Biochemist: The target is a TfoX N-terminal domain-containing protein from the TACK group, with this sequence: MIIPRPDEKSKEFFKSLLPDEPRVTIRPMFGNISAFVNGNMFAGLFGNDLFERLSEESREELLEKEGASLLEPMKGRPMKEYVVIPKAWRRQHETARTWVIRSLDWTSELPPKKKREQPHRLSNGKTRLLSGR

The starting minibinder is: SEEEEIEELAKNVRILLSAFVDDVEEMAGDIPKEERKELKEIKKEIKTSKDLLEVAEKLKKLAEKLVGDEFNELEEYAIELAEELKERIKRAQ

Co-folded model of the target and the binder:
């Protein structure tokens, strides 16, 4: 398999869909980028394909639309929770944003994941790890 | 052939685990000396081990220690494929 990299237009489009909320963070994903809520990934890029985590009902609805498909990083092995949105939605920003919000809302209901707090650097140069959430 | 499919799956698992290491290094920033040693050993094992699931589990535990359990789904996907690889190797024996 080859792990694709996004172009700048795809990164700009993806970021433009994300709500400006403190609980939404962007993190690396194998040379791509992804968005998290409460420690759970809800959307991201795999190369120039934008994918979203959705409820089973929402996935079935989205997959009926022309150009939608399951996220499939390795042929024959789809990631069943994730759907790639139609490429035509690059020109349908309101539609794309509506579905990112649906993804965010669904994923925000999942049990939160714990993340480690960044080490706080001590004045004597030693790093002290702190218990996190 | 079954052997060719196992080799292709193993190649892909190694690619995914190497990318997982890269994510950990990018997110962790400064890594303590002992954990850097562990990570170096894991990088070597990714290339040479016959049990990539064991390597994946070591990597996941180290990642949890360094950056928490907020894994992206490709990191989880890598672990699932390593499990499948181990099962297919068992069946081929």
């Amino acid at each position: 398999m080859i792990i694709p990299r996004p172009d700048e237009k795809s990164k700009e489009f993806f970021k433009s869909l994300l709500p400006d909320e403190p609980r939404v963070t962007i993190r690396p994903m194998f040379g791509n980028i992804s968005a998290f809520v409460n420690g759970n990934m809800f959307a991201g890029l795999f190369g120039n394909d934008l994918f979203e985590r959705l409820s089973e009902e929402s996935r079935e609805e989205l997959l009926e639309k022309e150009g939608a498909s399951l996220l499939e990083p390795m042929k024959g092995r789809p990631m069943k929770e994730y759907v790639v949105i139609p490429k035509a939605w690059r020109r349908q920003h309101e539609t794309a944003r509506t579905w990112v919000i649906r993804s965010l809302d669904w994923t925000s209901e999942l049990p939160p994941k714990k993340k480690r707090e960044q080490p706080h650097r001590l004045s004597n140069g030693k790093t002290r790890l702190l218990s996190g959430r | 052939s079954e052997e060719e499919e196992i080799e292709e799956l193993a190649k892909n698992v190694r690619i995914l685990l190497s990318a997982f290491v890269d994510d950990v290094e990018e997110m962790a920033g400064d890594i303590p000396k002992e954990e850097r040693k562990e990570l170096k050993e894991i990088k070597k094992e990714i290339k040479t081990s016959k049990d990539l699931l064991e390597v994946a589990e070591k990597l996941k535990k180290l990642a949890e220690k360094l950056v928490g359990d907020e894994f992206n789904e490709l990191e989880e996907y890598a672990i699932e494929l390593a499990e499948e690889l181990k099962e297919r190797i068992k069946r081929a024996q």

Structural biologist: All structures and binding effects here are computational predictions, not measurements.

Biochemist: What do binder edits L16E and L74N do?

Structural biologist: The predicted effect is strongly negative, so the starting design remains the parent. Binder Leu16 in helix 1 and Leu74 in helix 4 both touch target Phe30, in a largely hydrophobic patch. The mutant has no reliable placement, perhaps because burying polar groups there is costly.

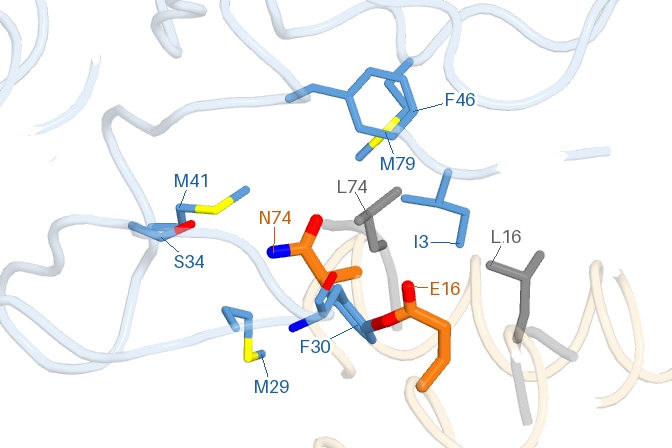
L16E and L74N near target Met29, Phe30 and Phe46, with old side chains gray, new ones orange and target residues blue. Throughout, dashed lines are the polar contacts of just the one model drawn; only those that persist from model to model count as bonds in the text.

Biochemist: How about A19P, M27E and R91K?

Structural biologist: They are expected to hurt. Binder Glu27 trades packing on target Pro28 for salt bridges to Arg27 and Lys115. Binder Pro19 still touches target Phe30, but proline may distort helix 1. Neither residue at binder position 91 makes steady contact.

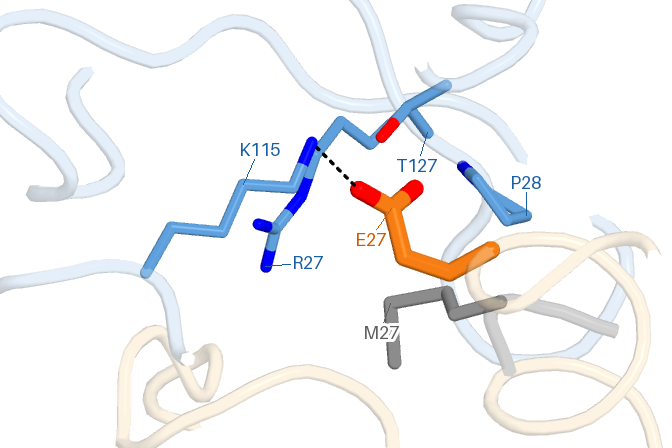
M27E beside target Arg27, Pro28 and Lys115.

Biochemist: And E73I with Y77I, in helix 4?

Structural biologist: The prediction barely moves, so the parent stays. Binder Ile73 reaches more hydrophobic residues, including target Met29 and Phe51. Binder Ile77 keeps packing on target Pro73 and Met79 but loses the tyrosine's hydrogen bonds to the Met74 and Arg77 backbone. Gain and loss may cancel.

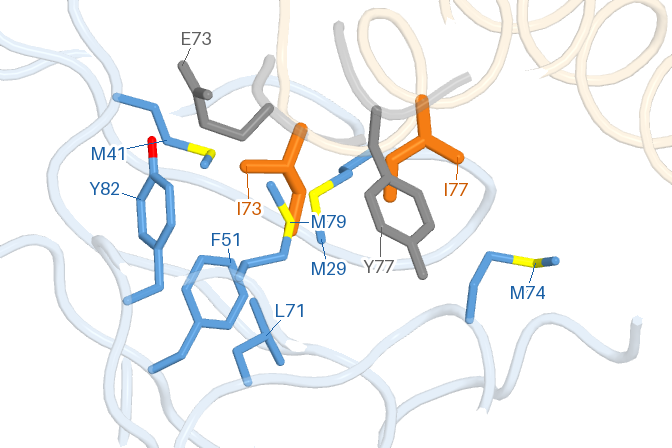
E73I and Y77I among target Met41, Phe51, Met79 and Tyr82.

Biochemist: What comes of D69T, L81Y and R88Y?

Structural biologist: They are computed to be neutral and are not kept. Binder Thr69 loses the aspartate's hydrogen bond to the target's Lys114 backbone. Binder Tyr81 adds contact with target Met74, and binder Tyr88 removes a positive charge near target Arg77, without net benefit.

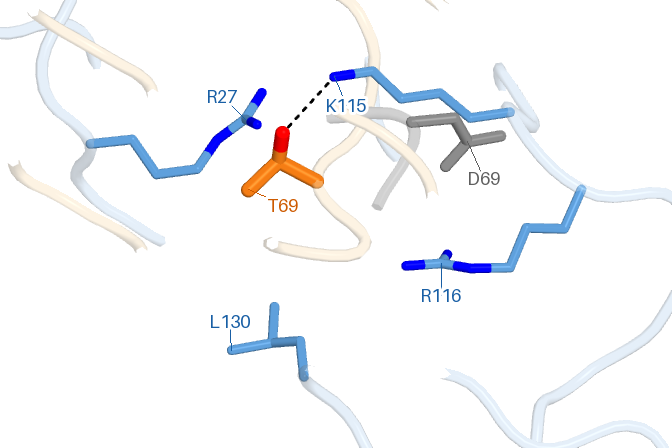
D69T near target Lys115 and Arg116, with the old binder laid onto the new pose.

Biochemist: What about N12I, A19W and M27Y, in helix 1?

Structural biologist: The computed result is unfavorable. Binder Ile12 loses the asparagine's hydrogen bond to the target's Met1 backbone. Binder Trp19 reaches target Ile3 and Phe46, and binder Tyr27 hydrogen-bonds to target Arg27, but the pose shifts and binder Ile15 and Leu16 lose packing. The rings may push the helix away.

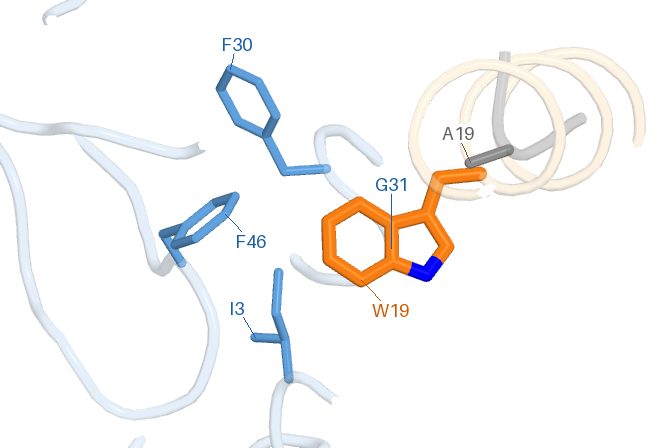
A19W beside target Ile3, Phe30 and Phe46.

Biochemist: How does E70M with Y77H fare?

Structural biologist: The predicted effect is negative. Binder Met70 packs against target Phe36 but cannot keep the glutamate's salt bridge to Arg27. Binder His77 only grazes target Arg77, giving up the tyrosine's packing and hydrogen bonds. Either loss could matter.

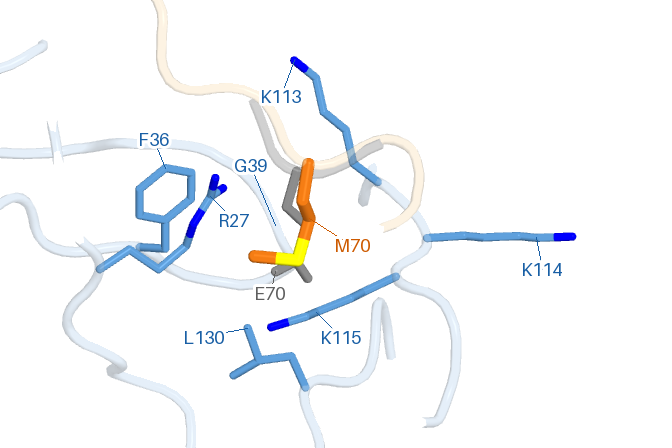
E70M near target Arg27, Phe36 and Lys115.

Biochemist: And L16A, Y77F and E84Q?

Structural biologist: Little change is expected, and the parent stands. Binder Ala16 hardly reaches target Met1 and Phe30. Binder Phe77 lacks the hydrogen-bonding hydroxyl but still packs against target Met74, Arg77 and Met79. Binder Gln84 replaces a salt bridge to target Arg77 with a hydrogen bond. Those weakened contacts appear dispensable here.

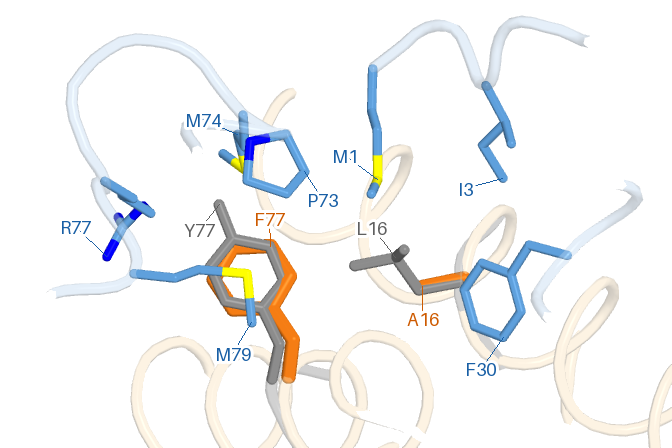
Y77F and L16A near target Met1, Phe30, Met74 and Arg77.

Biochemist: What do F20L and L74A do?

Structural biologist: They are expected to help, and this mutant becomes the parent. Binder Leu20 still touches target Phe30, while binder Ala74 keeps only that contact from the leucine's broad set. Binder Asp23 gains a hydrogen bond to the target's Gly31 backbone, and binder Tyr77 reaches Phe30. Smaller side chains may let that target loop settle closer.

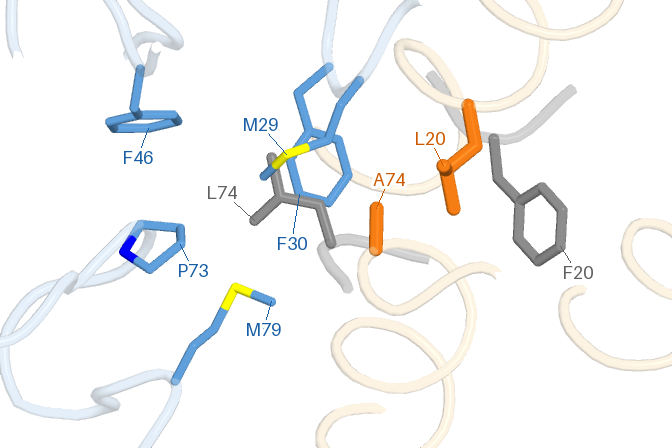
L74A and F20L near target Met29, Phe30 and Phe46.

Biochemist: What about K65E, D69F and E73R?

Structural biologist: The predicted effect is neutral, so none is kept. Binder Arg73 pairs with target Glu81, whereas the glutamate pairs with Arg53 and Lys113. Binder Glu65 loses a backbone hydrogen bond to target Arg116, and binder Phe69 moves from target Lys114 to Arg27. The pose shifts, apparently to an equivalent fit.

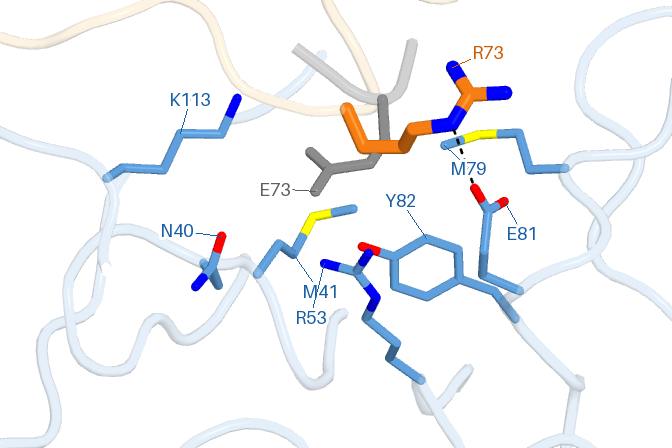
E73R among target Arg53, Glu81 and Lys113.

Biochemist: And F71S with Y77A?

Structural biologist: That pair is computed to be unfavorable. Binder Ser71 picks up target Lys113, but binder Ala77 loses the tyrosine's hydrogen bonds and its packing on target Phe30, Pro73, Arg77 and Met79. A methyl group probably cannot fill that space. Binder Glu70 also loses its salt bridge to target Arg27.

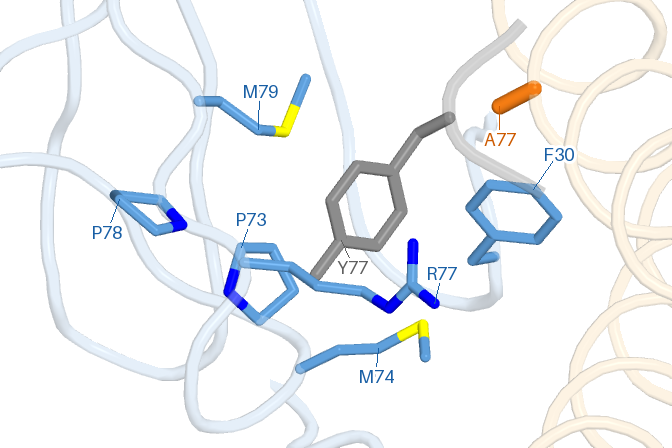
Y77A near target Pro73, Arg77 and Met79.

Biochemist: How do L9G, L16I and D23E fare?

Structural biologist: They are expected to hurt badly. Binder Gly9 loses target Met74, and binder Ile16 loses target Phe30. Binder Glu23 drops the aspartate's hydrogen bonds to the target's Phe30 and Gly31 backbone, perhaps because it is too long. The blame could be shared.

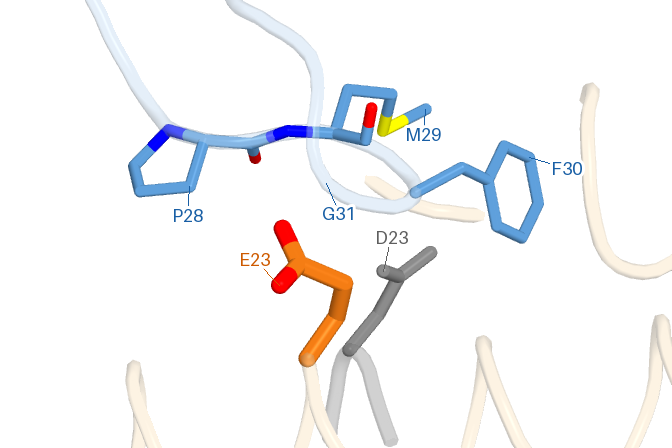
D23E beside target Pro28, Met29, Phe30 and Gly31.

Biochemist: What about D23E with E70D and F71I?

Structural biologist: Again the predicted effect is strongly negative. Binder Glu23 misses the same hydrogen bonds. The shorter binder Asp70 keeps a salt bridge to target Arg27 but loses Lys115, and binder Ile71, like the phenylalanine, makes no lasting contact. The shared D23E edit is the natural suspect.

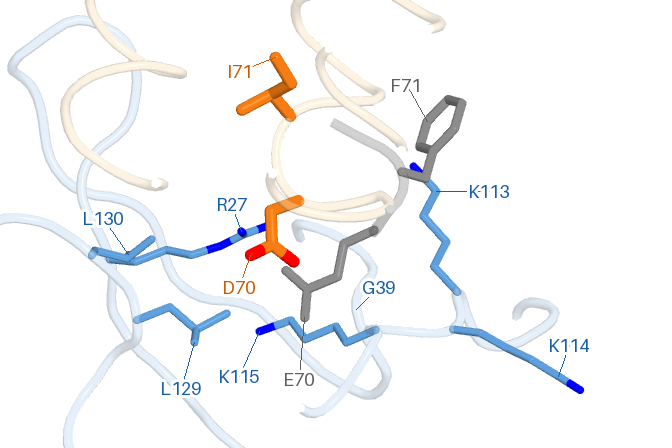
E70D and F71I near target Arg27, Gly39 and Lys115.

Biochemist: And A19F with Y77F?

Structural biologist: The computed effect is unfavorable. Binder Phe19 adds target Ile3 and Gly31, but the pose shifts, and binder Phe77 retains only packing on target Arg77. Since Y77F is tolerated in an earlier mutant, crowding at binder position 19 seems plausible, though the parent differs.

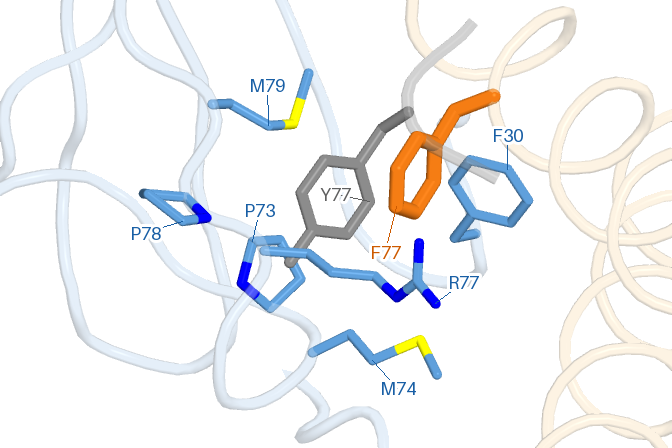
Y77F near target Pro73, Met74 and Arg77.

Biochemist: What comes of D23I and L81Y?

Structural biologist: They are computed to be highly unfavorable. Binder Ile23 still touches target Pro28 and Met29, but its side chain cannot hydrogen-bond to the loop, and binder Ala19 and Leu20 lose target Phe30. Binder Tyr81 keeps the leucine's partners, target Met74 and Arg77, which points toward the missing aspartate.

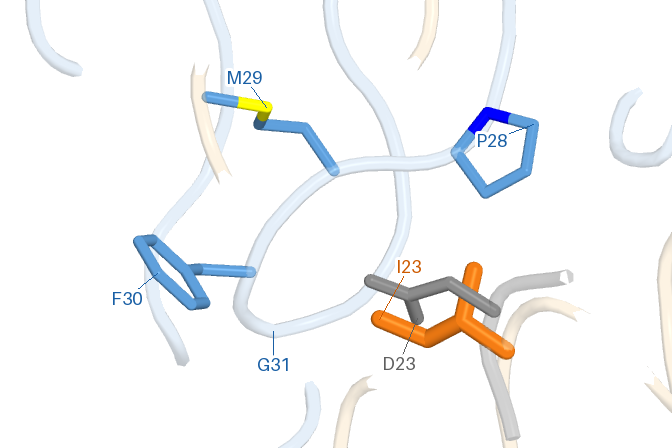
D23I beside target Pro28, Met29 and Phe30.

Biochemist: How about R36K, F71Y and E73A?

Structural biologist: No real change is predicted, so the parent stays. Binder Tyr71 gains packing on target Asn40, Arg53 and Lys113, plus a backbone hydrogen bond to Gly39. Binder Ala73 gives up its salt bridges and touches only target Tyr82, possibly offsetting that. Binder position 36 stays out of contact.

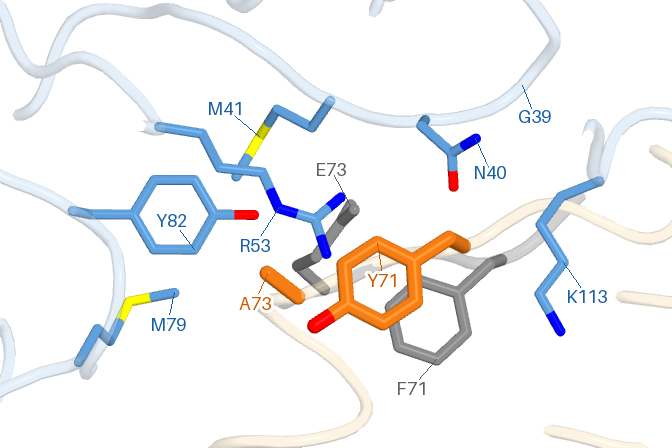
F71Y and E73A near target Asn40, Arg53, Tyr82 and Lys113.

Biochemist: And N72E with E73R?

Structural biologist: They are expected neither to help nor to hurt, and are not kept. Binder Glu72 takes over the salt bridge to target Lys113. Binder Arg73 pairs with target Glu81 but sits near the like-charged Arg53. This mixed-charge patch seems to accept either sign.

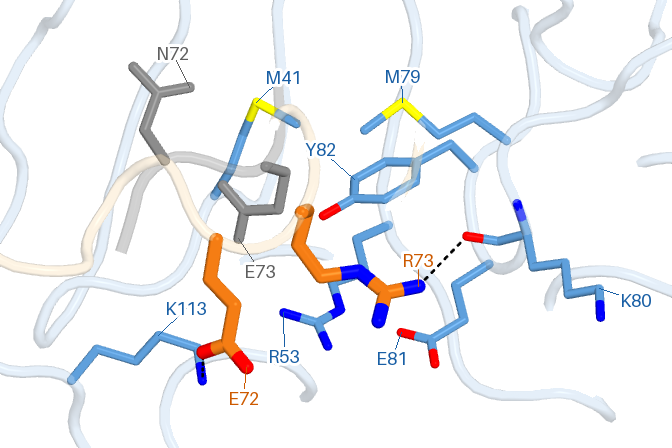
E73R and N72E near target Arg53, Glu81 and Lys113.

Biochemist: What do L9F, M27V and F71Y do?

Structural biologist: The predicted effect is positive, making this mutant the parent. Binder Phe9 keeps target Met74, and binder Val27 keeps target Arg27 and Pro28. Binder Tyr71, unlike the phenylalanine, packs against target Pro28 and Met29 and hydrogen-bonds to the Pro28 backbone. That may explain the gain, but no mutant isolates it, and this tyrosine sits elsewhere alongside E73A.

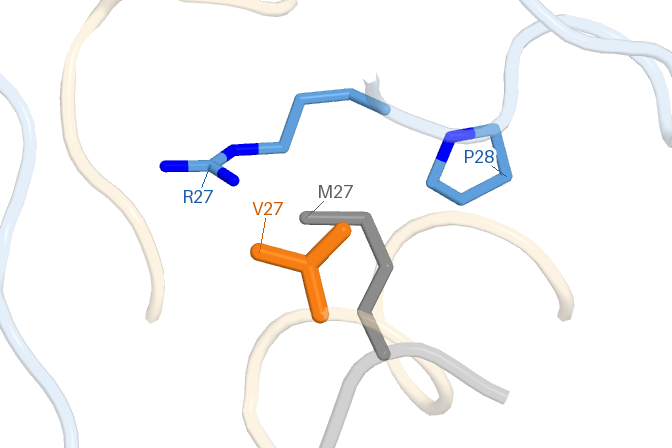
M27V beside target Arg27 and Pro28.

Biochemist: Which design is best overall?

Structural biologist: That one, carrying L9F, F20L, M27V, F71Y and L74A. It is predicted to be far better than the start, with a confidently modelled interface. Its sequence is: SEEEEIEEFAKNVRILLSALVDDVEEVAGDIPKEERKELKEIKKEIKTSKDLLEVAEKLKKLAEKLVGDEYNEAEEYAIELAEELKERIKRAQ

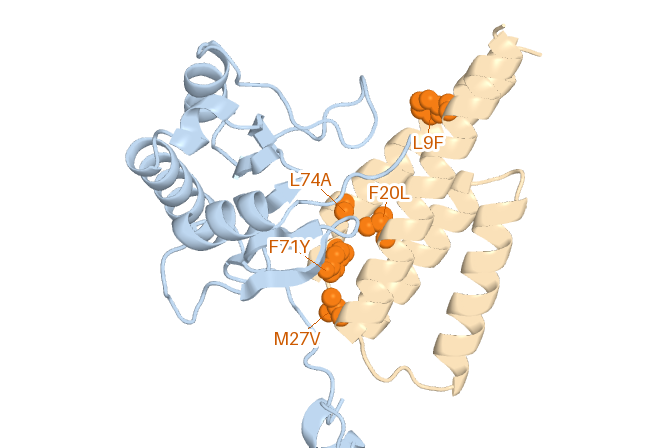
The final complex, with the target pale blue, the binder pale orange and side chains differing from the start as orange spheres.

Biochemist: What does this target want from a binder?

Structural biologist: The predictions favor a close fit around the target's Pro28 to Gly31 stretch. The clearest preference is binder Asp23, which hydrogen-bonds to that backbone; every mutant replacing it is computed to be far worse. Around target Phe30, they favor modest nonpolar side chains: binder Leu16, Ala19, Leu20 and Ala74. Binder Val27 and Tyr71 cover target Pro28, while binder Phe9, Asn12 and Ile15 meet the patch formed by target Met1, Ile3 and Met74.

They also favor binder Glu70 against target Arg27, and a sizeable side chain at binder position 77, with tyrosine offering both packing and hydrogen bonds. Binder positions 69 and 73 look tolerant. Since the edits come in groups, the cautions are inferences: avoid proline or large rings at binder position 19, alanine or histidine at 77, polar replacements at 16 and 74 together, and extra contacts that cost Asp23 its hydrogen bonds.